Client: The target is ribonuclease H from Cyanobacteriota: MNETTNELVENMPREQRVGQLRNLIETLHIADEVANKGYLITSSELADLMDINASAVTSRGDHWVWRNWVVSRVRREGNQSAIRFC

The starting antibody Fv, numbered sequentially along each chain, is: VH: QVQLPESGPRLVKPSETLSLTCSVSGESINSSSYAWTWIRQHPGKGLEWIGNIDHTGNTNYSPSLKTRLTISIDTSKNQFYLRLNSATAADTAVYYCARALILEDDDRKIPIGIDVWGQGTTVTVSS VL: DIVMTQSPLSLPVTPGEPASISCRSSQSVMSEYGVNFLDWYLQKPGQSPQLLIYLGKIRASGVPDRFSGSGSGTYFTLKISRVEAEDVGVYYCMQSFQTPSTFGQGTKVEIK

The two are predicted to dock like this:
């Protein structure tokens, strides 16, 4: 199964691999803009940005590392949290 | 309003144990959000970090004090404590308890930013 | 231990003018993922220290935006864009990258 695992990764169509890279780059650009501008976003918006369930965001502590940023819960607002990037 | 008053004997004889209590009000110390910290300031000098403890009882100590130092926590009383054995005149200082923010990095919990400080209590070690 | 060295040690200021304090560490306080474990504190006369900046650049809650932190690795700067009379006191940097956490020796800011 070693050859099959490597072939699945390498046999993904080039256009699909480039598309995934473009999506990643767009995600990083959004995060960088949020951080540089000091925007607050909701925990739901963060979950969408990270492509994960909102529960995975809300189960985290108040400050945690994601990629090259520190993600901070600034305050709770109803069922959501206000989130800051740094 | 979170407040962290320090209490304990203000005069300690040499060789005896310096013991302080920090009573946390306005929030529960039984929380993964914070580390509970002791800092001191010698007369006319700067700040010295002593150590911290989290809500599970995990501690970090200044190596220079580690052999004499115990920090403990009682979540049911919302208090944490400092014990420094074999006190000497060099331990004379203003002692602060404080709250530090926690940064999560994978499974690691790293104290950062000390955002709430007690008013400080002066402890004098003298014969 | 990581030694934190502040400059200047005494900083007379005129209200309304900018001020700058530097902090140099004997070794890097930056993590592999680029986070700087460097705080700035102010101790006003007769008061406990208060957090101004953490992680090198994040302003603590309630701290006016005239305070800003910058720098990376071994060299950090705290800037006050327009000094006010209430800003007098002793400023400390602190690293929390390596145990024990260590403070700089302090910079006394006072009105000329």
């Amino acid at each position: 199964m070693n050859e099959t695992t490597n072939e699945l990764v390498e046999n993904m169509p080039r256009e699909q691999r480039v598309g995934q890279l473009r999506n990643l780059i767009e995600t990083l650009h959004i995060a960088d803009e949020v951080a540089n501008k000091g925007y607050l976003i909701t925990s739901s918006e963060l979950a969408d940005l990270m492509d994960i369930n909102a529960s995975a965001v809300t189960s985290r502590g108040d400050h945690w590392v994601w990629r090259n940023w520190v993600v901070s819960r600034v305050r709770r607002e109803g069922n959501q949290s206000a989130i800051r990037f740094c | 309003q979170v407040q962290l008053p320090e209490s304990g004997p203000r005069l300690v004889k040499p060789s005896e144990t310096l013991s302080l209590t920090c009573s946390v009000s306005g929030e529960s110390i039984n929380s993964s959000s914070y580390a509970w910290t002791w800092i001191r300031q010698h007369p006319g000098k700067g700040l010295e970090w002593i150590g911290n403890i989290d809500h599970t009882g995990n501690t970090n100590y200044s190596p220079s004090l580690k052999t004499r130092l115990t920090i403990s926590i009682d979540t049911s009383k919302n208090q944490f404590y400092l014990r420094l054995n074999s006190a000497t005149a060099a331990d004379t200082a203003v002692y602060y308890c404080a709250r530090a923010l926690i940064l999560e990095d994978d499974d690691r919990k790293i104290p950062i930013g000390i955002d709430v400080w007690g008013q400080g209590t002066t402890v004098t070690v003298s014969s | 231990d990581i030694v934190m060295t502040q400059s200047p040690l005494s900083l007379p200021v005129t209200p309304g003018e900018p001020a700058s304090i530097s902090c140099r560490s004997s070794q890097s306080v930056m993590s592999e993922y680029g986070v700087n474990f460097l705080d700035w504190y102010l101790q006003k006369p007769g008061q406990s220290p208060q957090l101004l900046i953490y992680l090198g650049k994040i302003r603590a809650s309630g701290v006016p935006d005239r305070f800003s932190g910058s720098g990376s690795g071994t060299y950090f700067t705290l800037k006050i864009s327009r000094v006010e009379a209430e800003d007098v006191g002793v400023y400390y940097c602190m690293q929390s990258f390596q145990t024990p956490s260590t403070f700089g020796q302090g910079t006394k800011v006072e009105i000329k």

Consultant: Every structure and outcome here is a computed prediction, with no assay behind it.

Client: What happens in the first trial, with heavy-chain Y34R and I102N?

Consultant: The pair is inferior by the score. Tyr34 in CDR-H1 only grazes the target's Asp62, as Ile102 in CDR-H3 does its His63, yet the variant cannot be placed with confidence. Those faint contacts don't explain the loss, and neither mutation can be singled out.

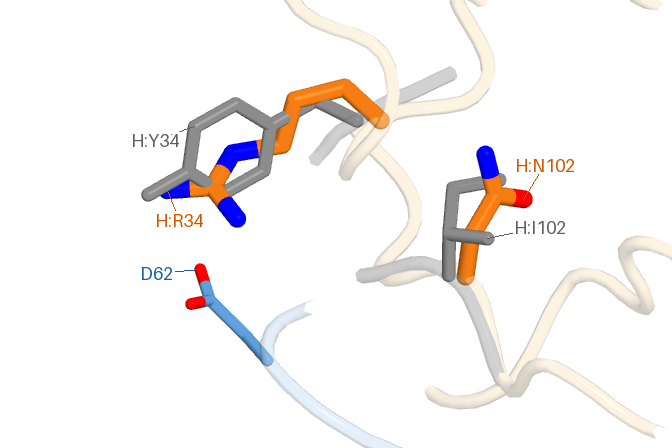
Heavy-chain Y34R and I102N near target Asp62, with old side chains gray, new ones orange and target residues blue. Only one of the repeated predictions is pictured each time, with dashes for its possible hydrogen bonds; the description keeps to bonds found in a majority of the models.

Client: What about light-chain Y54R?

Consultant: It makes a poorer predicted binder. This framework tyrosine lightly touches the target's His63 and Arg84, and with arginine no reliable pose emerges. A positive charge near Arg84 may be unwelcome, or the ring may be missed.

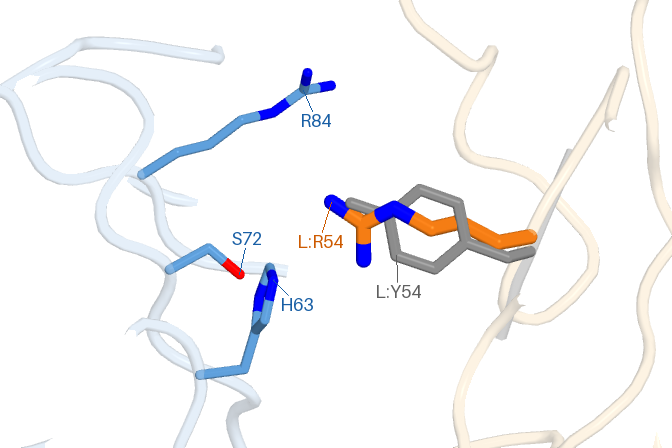
Light-chain Y54R with target His63, Ser72 and Arg84.

Client: And heavy-chain I102V?

Consultant: The score is essentially unchanged. Valine, a similar branched side chain one carbon smaller, brushes the target's His63 just as isoleucine does. The starting design remains the running best.

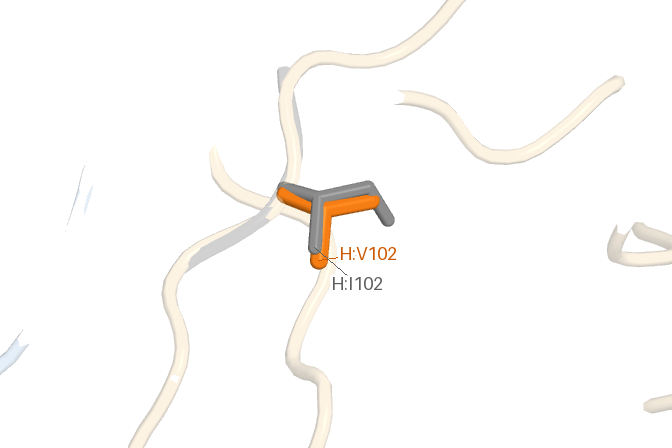
Heavy-chain I102V, with no target residue close enough to draw.

Client: How do heavy-chain L103M and light-chain L55Y fare together?

Consultant: They are far inferior by the score. Leu103 in CDR-H3 rests against the target's His63, Trp64, Val65 and Val70, and Leu55 in CDR-L2 also meets Val70. The variant has no dependable pose. Both leucines may fit this largely hydrophobic strand surface closely, though the trial cannot divide the blame.

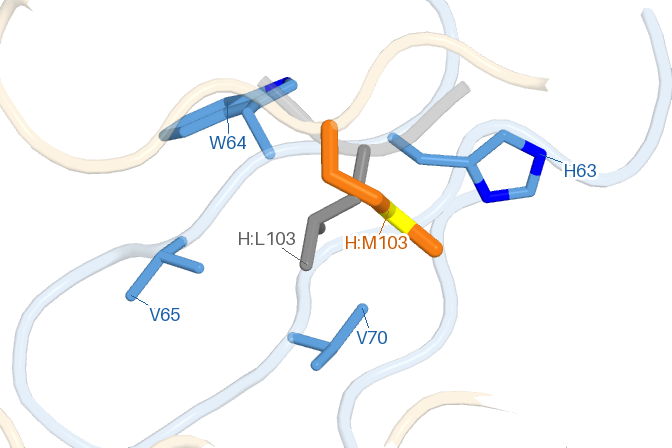
Heavy-chain L103M with target His63, Trp64, Val65 and Val70.

Client: What does heavy-chain S33H do?

Consultant: Predicted binding stays about level. Ser33 in CDR-H1 hydrogen-bonds to the target's Asp62, whereas histidine lies against Gly61 and Asp62. Packing seems to make up for the lost bond, and serine stays.

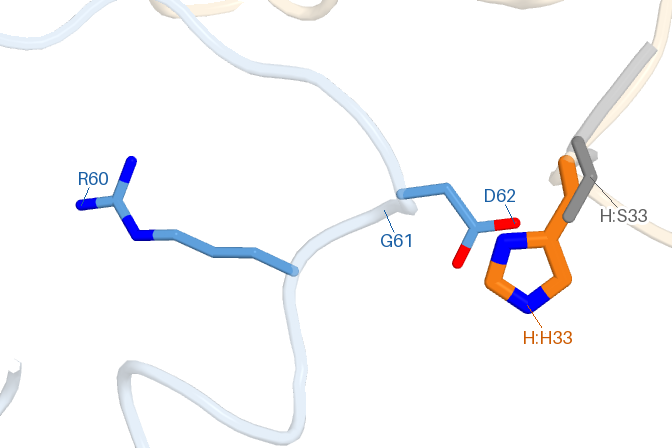
Heavy-chain S33H with target Arg60, Gly61 and Asp62.

Client: And light-chain Y54W?

Consultant: This is a better predicted binder and becomes the running best. Where tyrosine only skims the target's His63 and Arg84, tryptophan packs against His63. Its broader ring system probably reaches the histidine more fully.

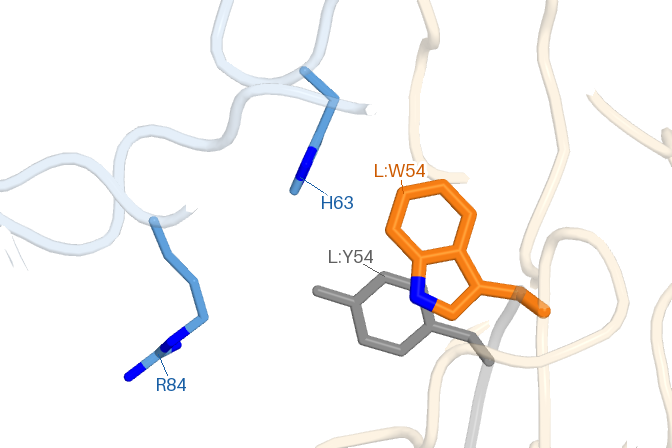
Light-chain Y54W with target His63 and Arg84.

Client: What comes of adding light-chain V35I?

Consultant: The score hardly moves, so the mutation is set aside. Either side chain at this CDR-L1 position sits against the target's Val65, and the extra carbon brings no evident gain.

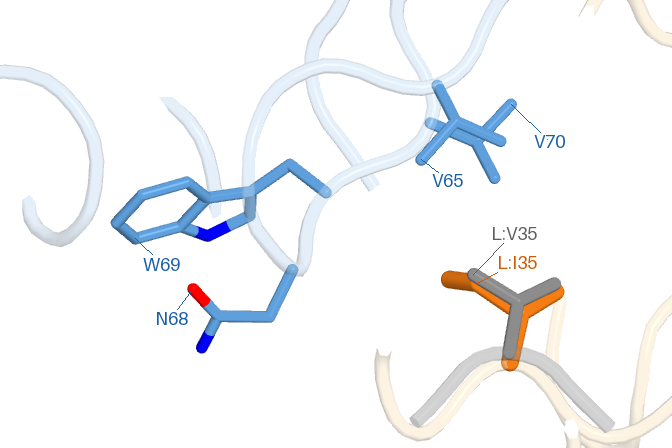
Light-chain V35I with target Val65, Asn68, Trp69 and Val70.

Client: How about light-chain Y33R?

Consultant: By the score it is superior, and it joins Trp54 in the running best. Going into this trial, Tyr33 in CDR-L1 makes only glancing contact with the target's Arg67 and Asn68. Arginine instead lies against Val65, perhaps using the hydrocarbon stretch of its long, flexible side chain.

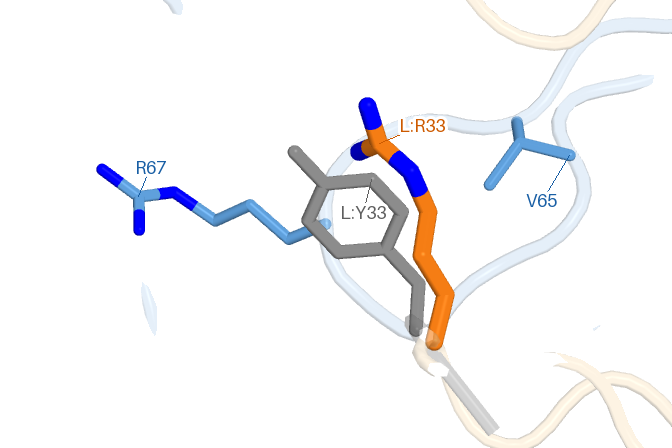
Light-chain Y33R with target Val65 and Arg67.

Client: What follows from light-chain L55W?

Consultant: The result is a far poorer predicted binder. Leucine nestles against the target's Val70, while tryptophan leaves the complex without a trustworthy pose. The site probably lacks room for so large a ring.

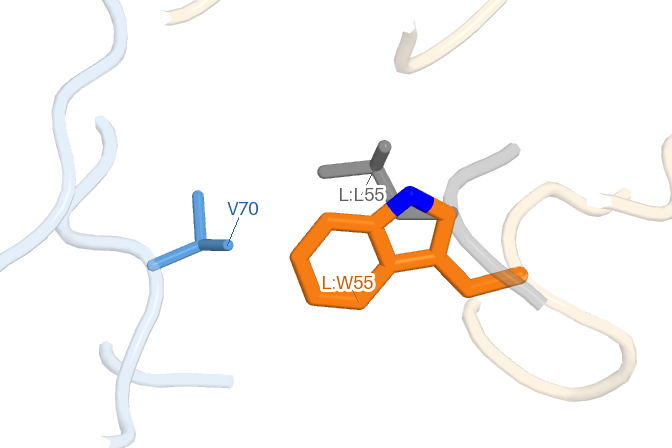
Light-chain L55W with target Val70.

Client: And heavy-chain E104K with D105R?

Consultant: That variant is far inferior by the score. In CDR-H3, Glu104 hydrogen-bonds to the backbone of the target's Gly61, pairs its own backbone with His63 and Val65, and leans on Trp64. Asp105 lies against Val65. With both charges reversed, the binder's position becomes uncertain. Repulsion from the target's Arg60 and Arg67 is plausible, but the mutations' effects cannot be separated.

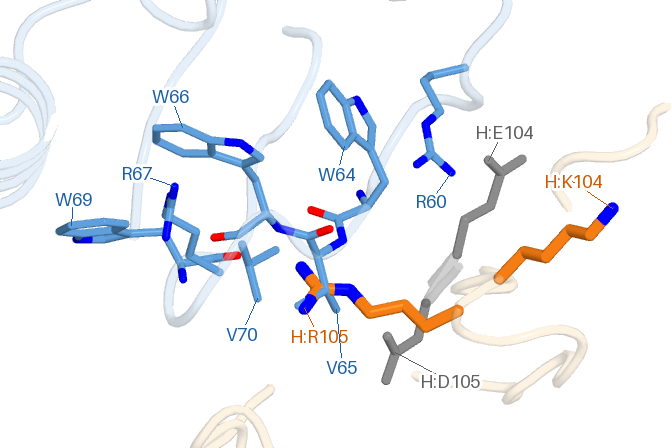
Heavy-chain E104K and D105R laid onto the earlier design's pose, with target Arg60, Trp64, Val65, Trp66, Arg67, Trp69 and Val70.

Client: What about heavy-chain I102G?

Consultant: It gives a poorer predicted binder. The faint touch on the target's His63 persists, but heavy-chain Leu101 loses its packing with His63, and light-chain Val35 loses its contact with Val70. Since valine is tolerated, a branched side chain may steady the loop where glycine leaves it too flexible.

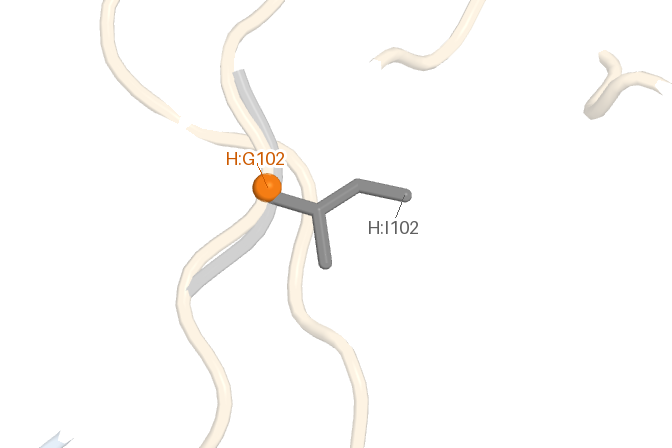
Heavy-chain I102G, with no target residue near enough to show.

Client: How does heavy-chain L103R do?

Consultant: By the score it is far inferior. Leucine's packing across the target's His63, Trp64, Val65 and Val70 gives way to a complex that cannot be modelled confidently. Burying a charge against this surface is likely to be costly.

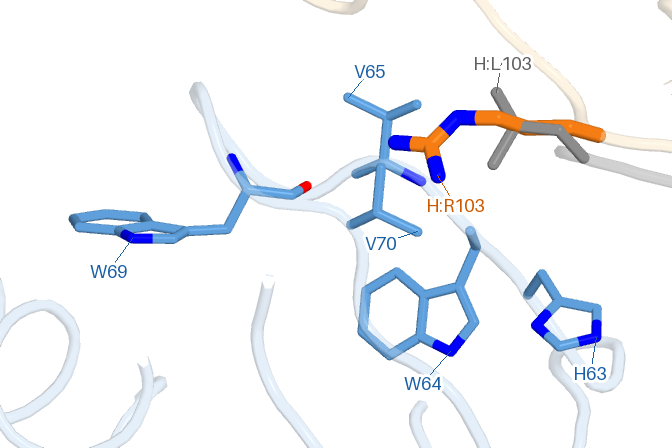
Heavy-chain L103R laid onto the earlier design's pose, with target His63, Trp64, Val65, Trp69 and Val70.

Client: And light-chain W54N?

Consultant: Asparagine makes a poorer predicted binder. Tryptophan's packing with the target's His63 is gone, with no lasting contact in its place. Light-chain Val35 also parts from Val65, and light-chain Ile58 from Val70. Together with the arginine result, this suggests that the position needs a large aromatic ring.

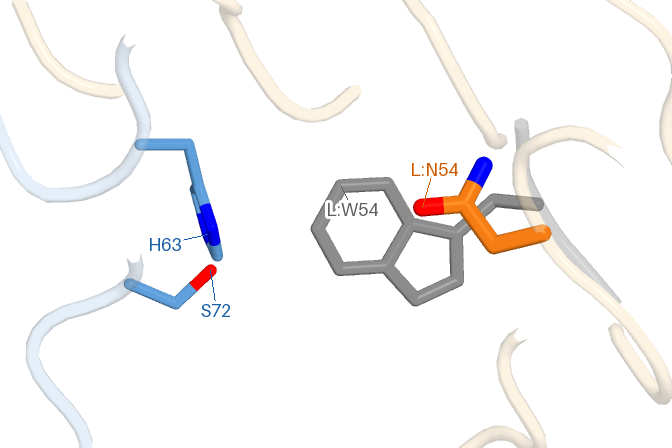
Light-chain W54N with target His63 and Ser72.

Client: What happens with heavy-chain E104Y and D105A?

Consultant: They are inferior by the score. Tyr104 keeps the backbone pairing with the target's His63 and Val65 and rests on Gly61 and Trp64, but glutamate's hydrogen bond to Gly61 disappears. Ala105 still meets Val65. The missing bond may be the cost, although the smaller side chain at 105 could contribute.

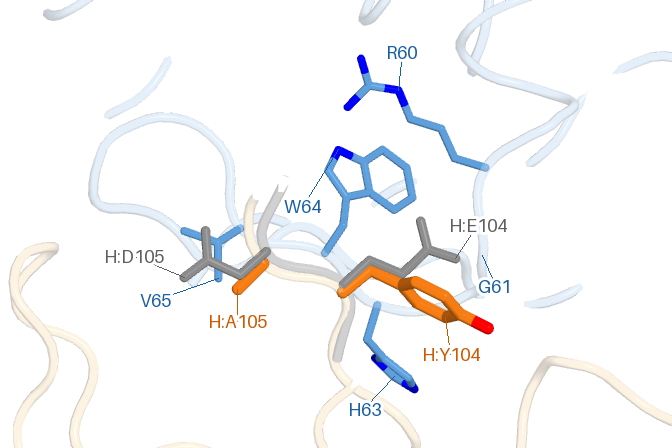
Heavy-chain E104Y and D105A with target Arg60, Gly61, His63, Trp64 and Val65.

Client: What about light-chain L55F?

Consultant: It is a poorer predicted binder. Phenylalanine still reaches the target's Val70, but light-chain Ile58 no longer does, and heavy-chain Leu101 comes away from His63. The ring may nudge the binder out of place, which fits the other aromatic substitutions here.

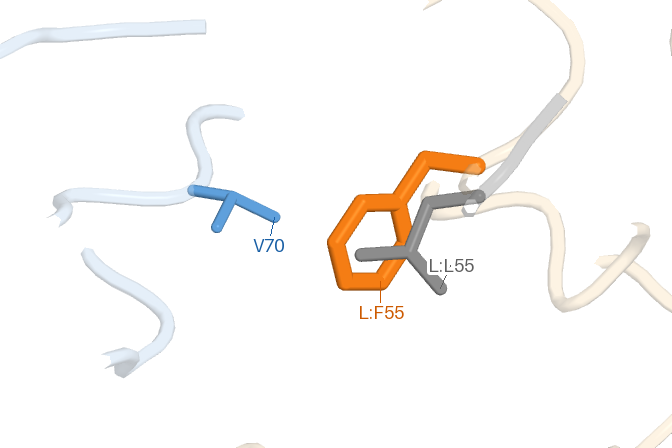
Light-chain L55F with target Val70.

Client: And heavy-chain I102S with D105F?

Consultant: The combination is far inferior by the score. Ser102 still grazes the target's His63 and Phe105 meets Val65, but the surroundings shift. Heavy-chain Glu104 gains contact with Arg60, and light-chain Lys57 with Phe85 and Cys86. Meanwhile light-chain Arg33 leaves Val65, and light-chain Val35 and Leu55 leave Val70. Serine may loosen the loop as glycine seems to, but phenylalanine's share is unknown.

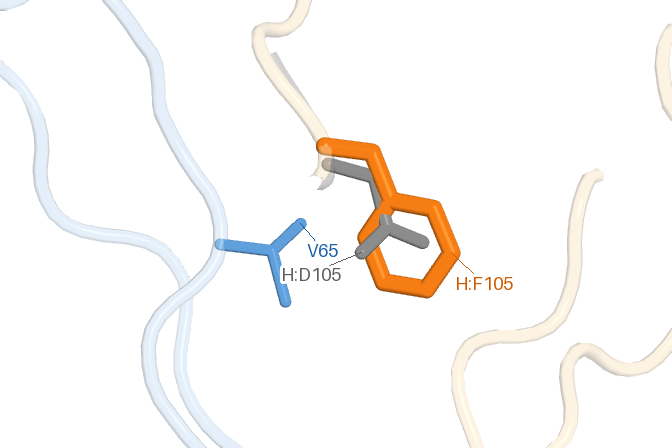
Heavy-chain D105F with target Val65.

Client: How do heavy-chain D105Y and light-chain V35I fare?

Consultant: They make a better predicted binder, and both enter the running best. Tyr105 lies against the target's Val65, as aspartate does. Ile35 keeps valine's contact with Val65 but not with Val70, and light-chain Arg33 also drops its Val65 contact. These contacts don't explain the gain. V35I alone is neutral in an earlier design, which hints that tyrosine suits this hydrophobic spot, but the mutations may depend on each other.

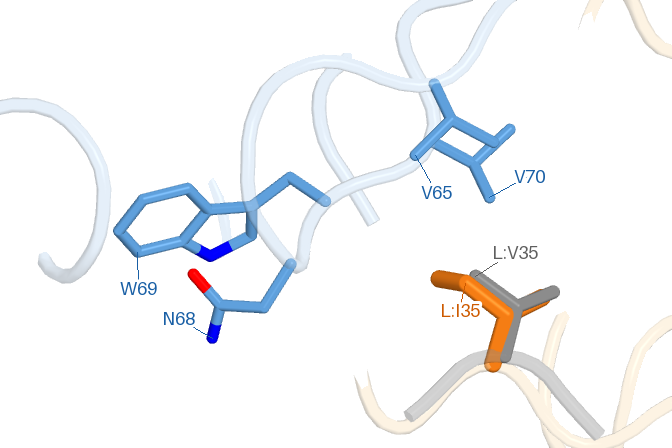
Light-chain V35I with target Val65, Asn68, Trp69 and Val70.

Client: What does heavy-chain S31N change?

Consultant: The score is much the same, and serine stays. Neither residue at this CDR-H1 position keeps a consistent contact with the target.

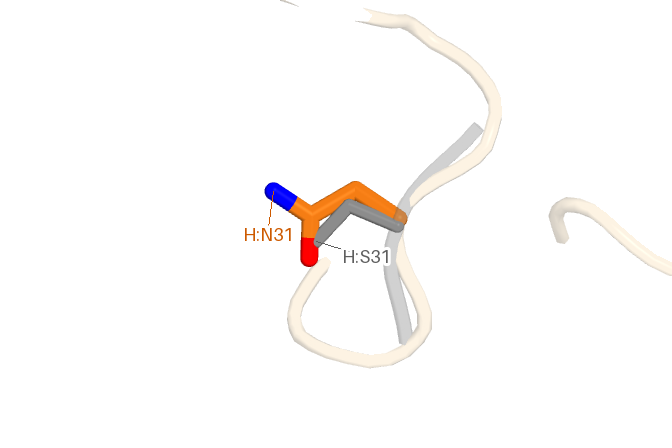
Heavy-chain S31N, with no target residue within drawing range.

Client: Which design is best overall?

Consultant: The one carrying heavy-chain D105Y and light-chain Y33R, V35I and Y54W. It is a far better predicted binder than the start, though confidence in its modelled interface is only moderate.

Its sequence is: VH: QVQLPESGPRLVKPSETLSLTCSVSGESINSSSYAWTWIRQHPGKGLEWIGNIDHTGNTNYSPSLKTRLTISIDTSKNQFYLRLNSATAADTAVYYCARALILEYDDRKIPIGIDVWGQGTTVTVSS VL: DIVMTQSPLSLPVTPGEPASISCRSSQSVMSERGINFLDWYLQKPGQSPQLLIWLGKIRASGVPDRFSGSGSGTYFTLKISRVEAEDVGVYYCMQSFQTPSTFGQGTKVEIK

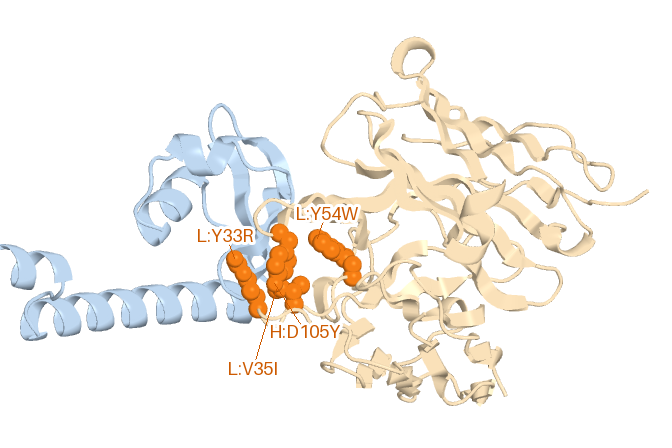
The final complex, with the target pale blue, the binder pale orange and side chains that differ from the start as orange spheres.

Client: So what does this target want from a binder?

Consultant: The predictions favor a close fit over the target's His63, Trp64, Val65 and Val70. On the heavy chain, that means leucine at 103 for hydrophobic packing, and glutamate at 104, pairing backbones with the strand and hydrogen-bonding to Gly61. Leu101 covers His63, a branched isoleucine or valine suits 102, and serine or histidine at 33 meets Asp62.

On the light chain, they favor tryptophan at 54 against His63, leucine at 55 against Val70, and arginine at 33, which ends up against Arg67. Ile58 lies on Val70 and Cys86. Light-chain Ile35 and heavy-chain Tyr105 are favored as a pair around Val65.

The predictions disfavor aromatic rings at light-chain 55, arginine or asparagine at light-chain 54, glycine at heavy-chain 102, arginine at heavy-chain 103, and reversing both charges at heavy-chain 104 and 105.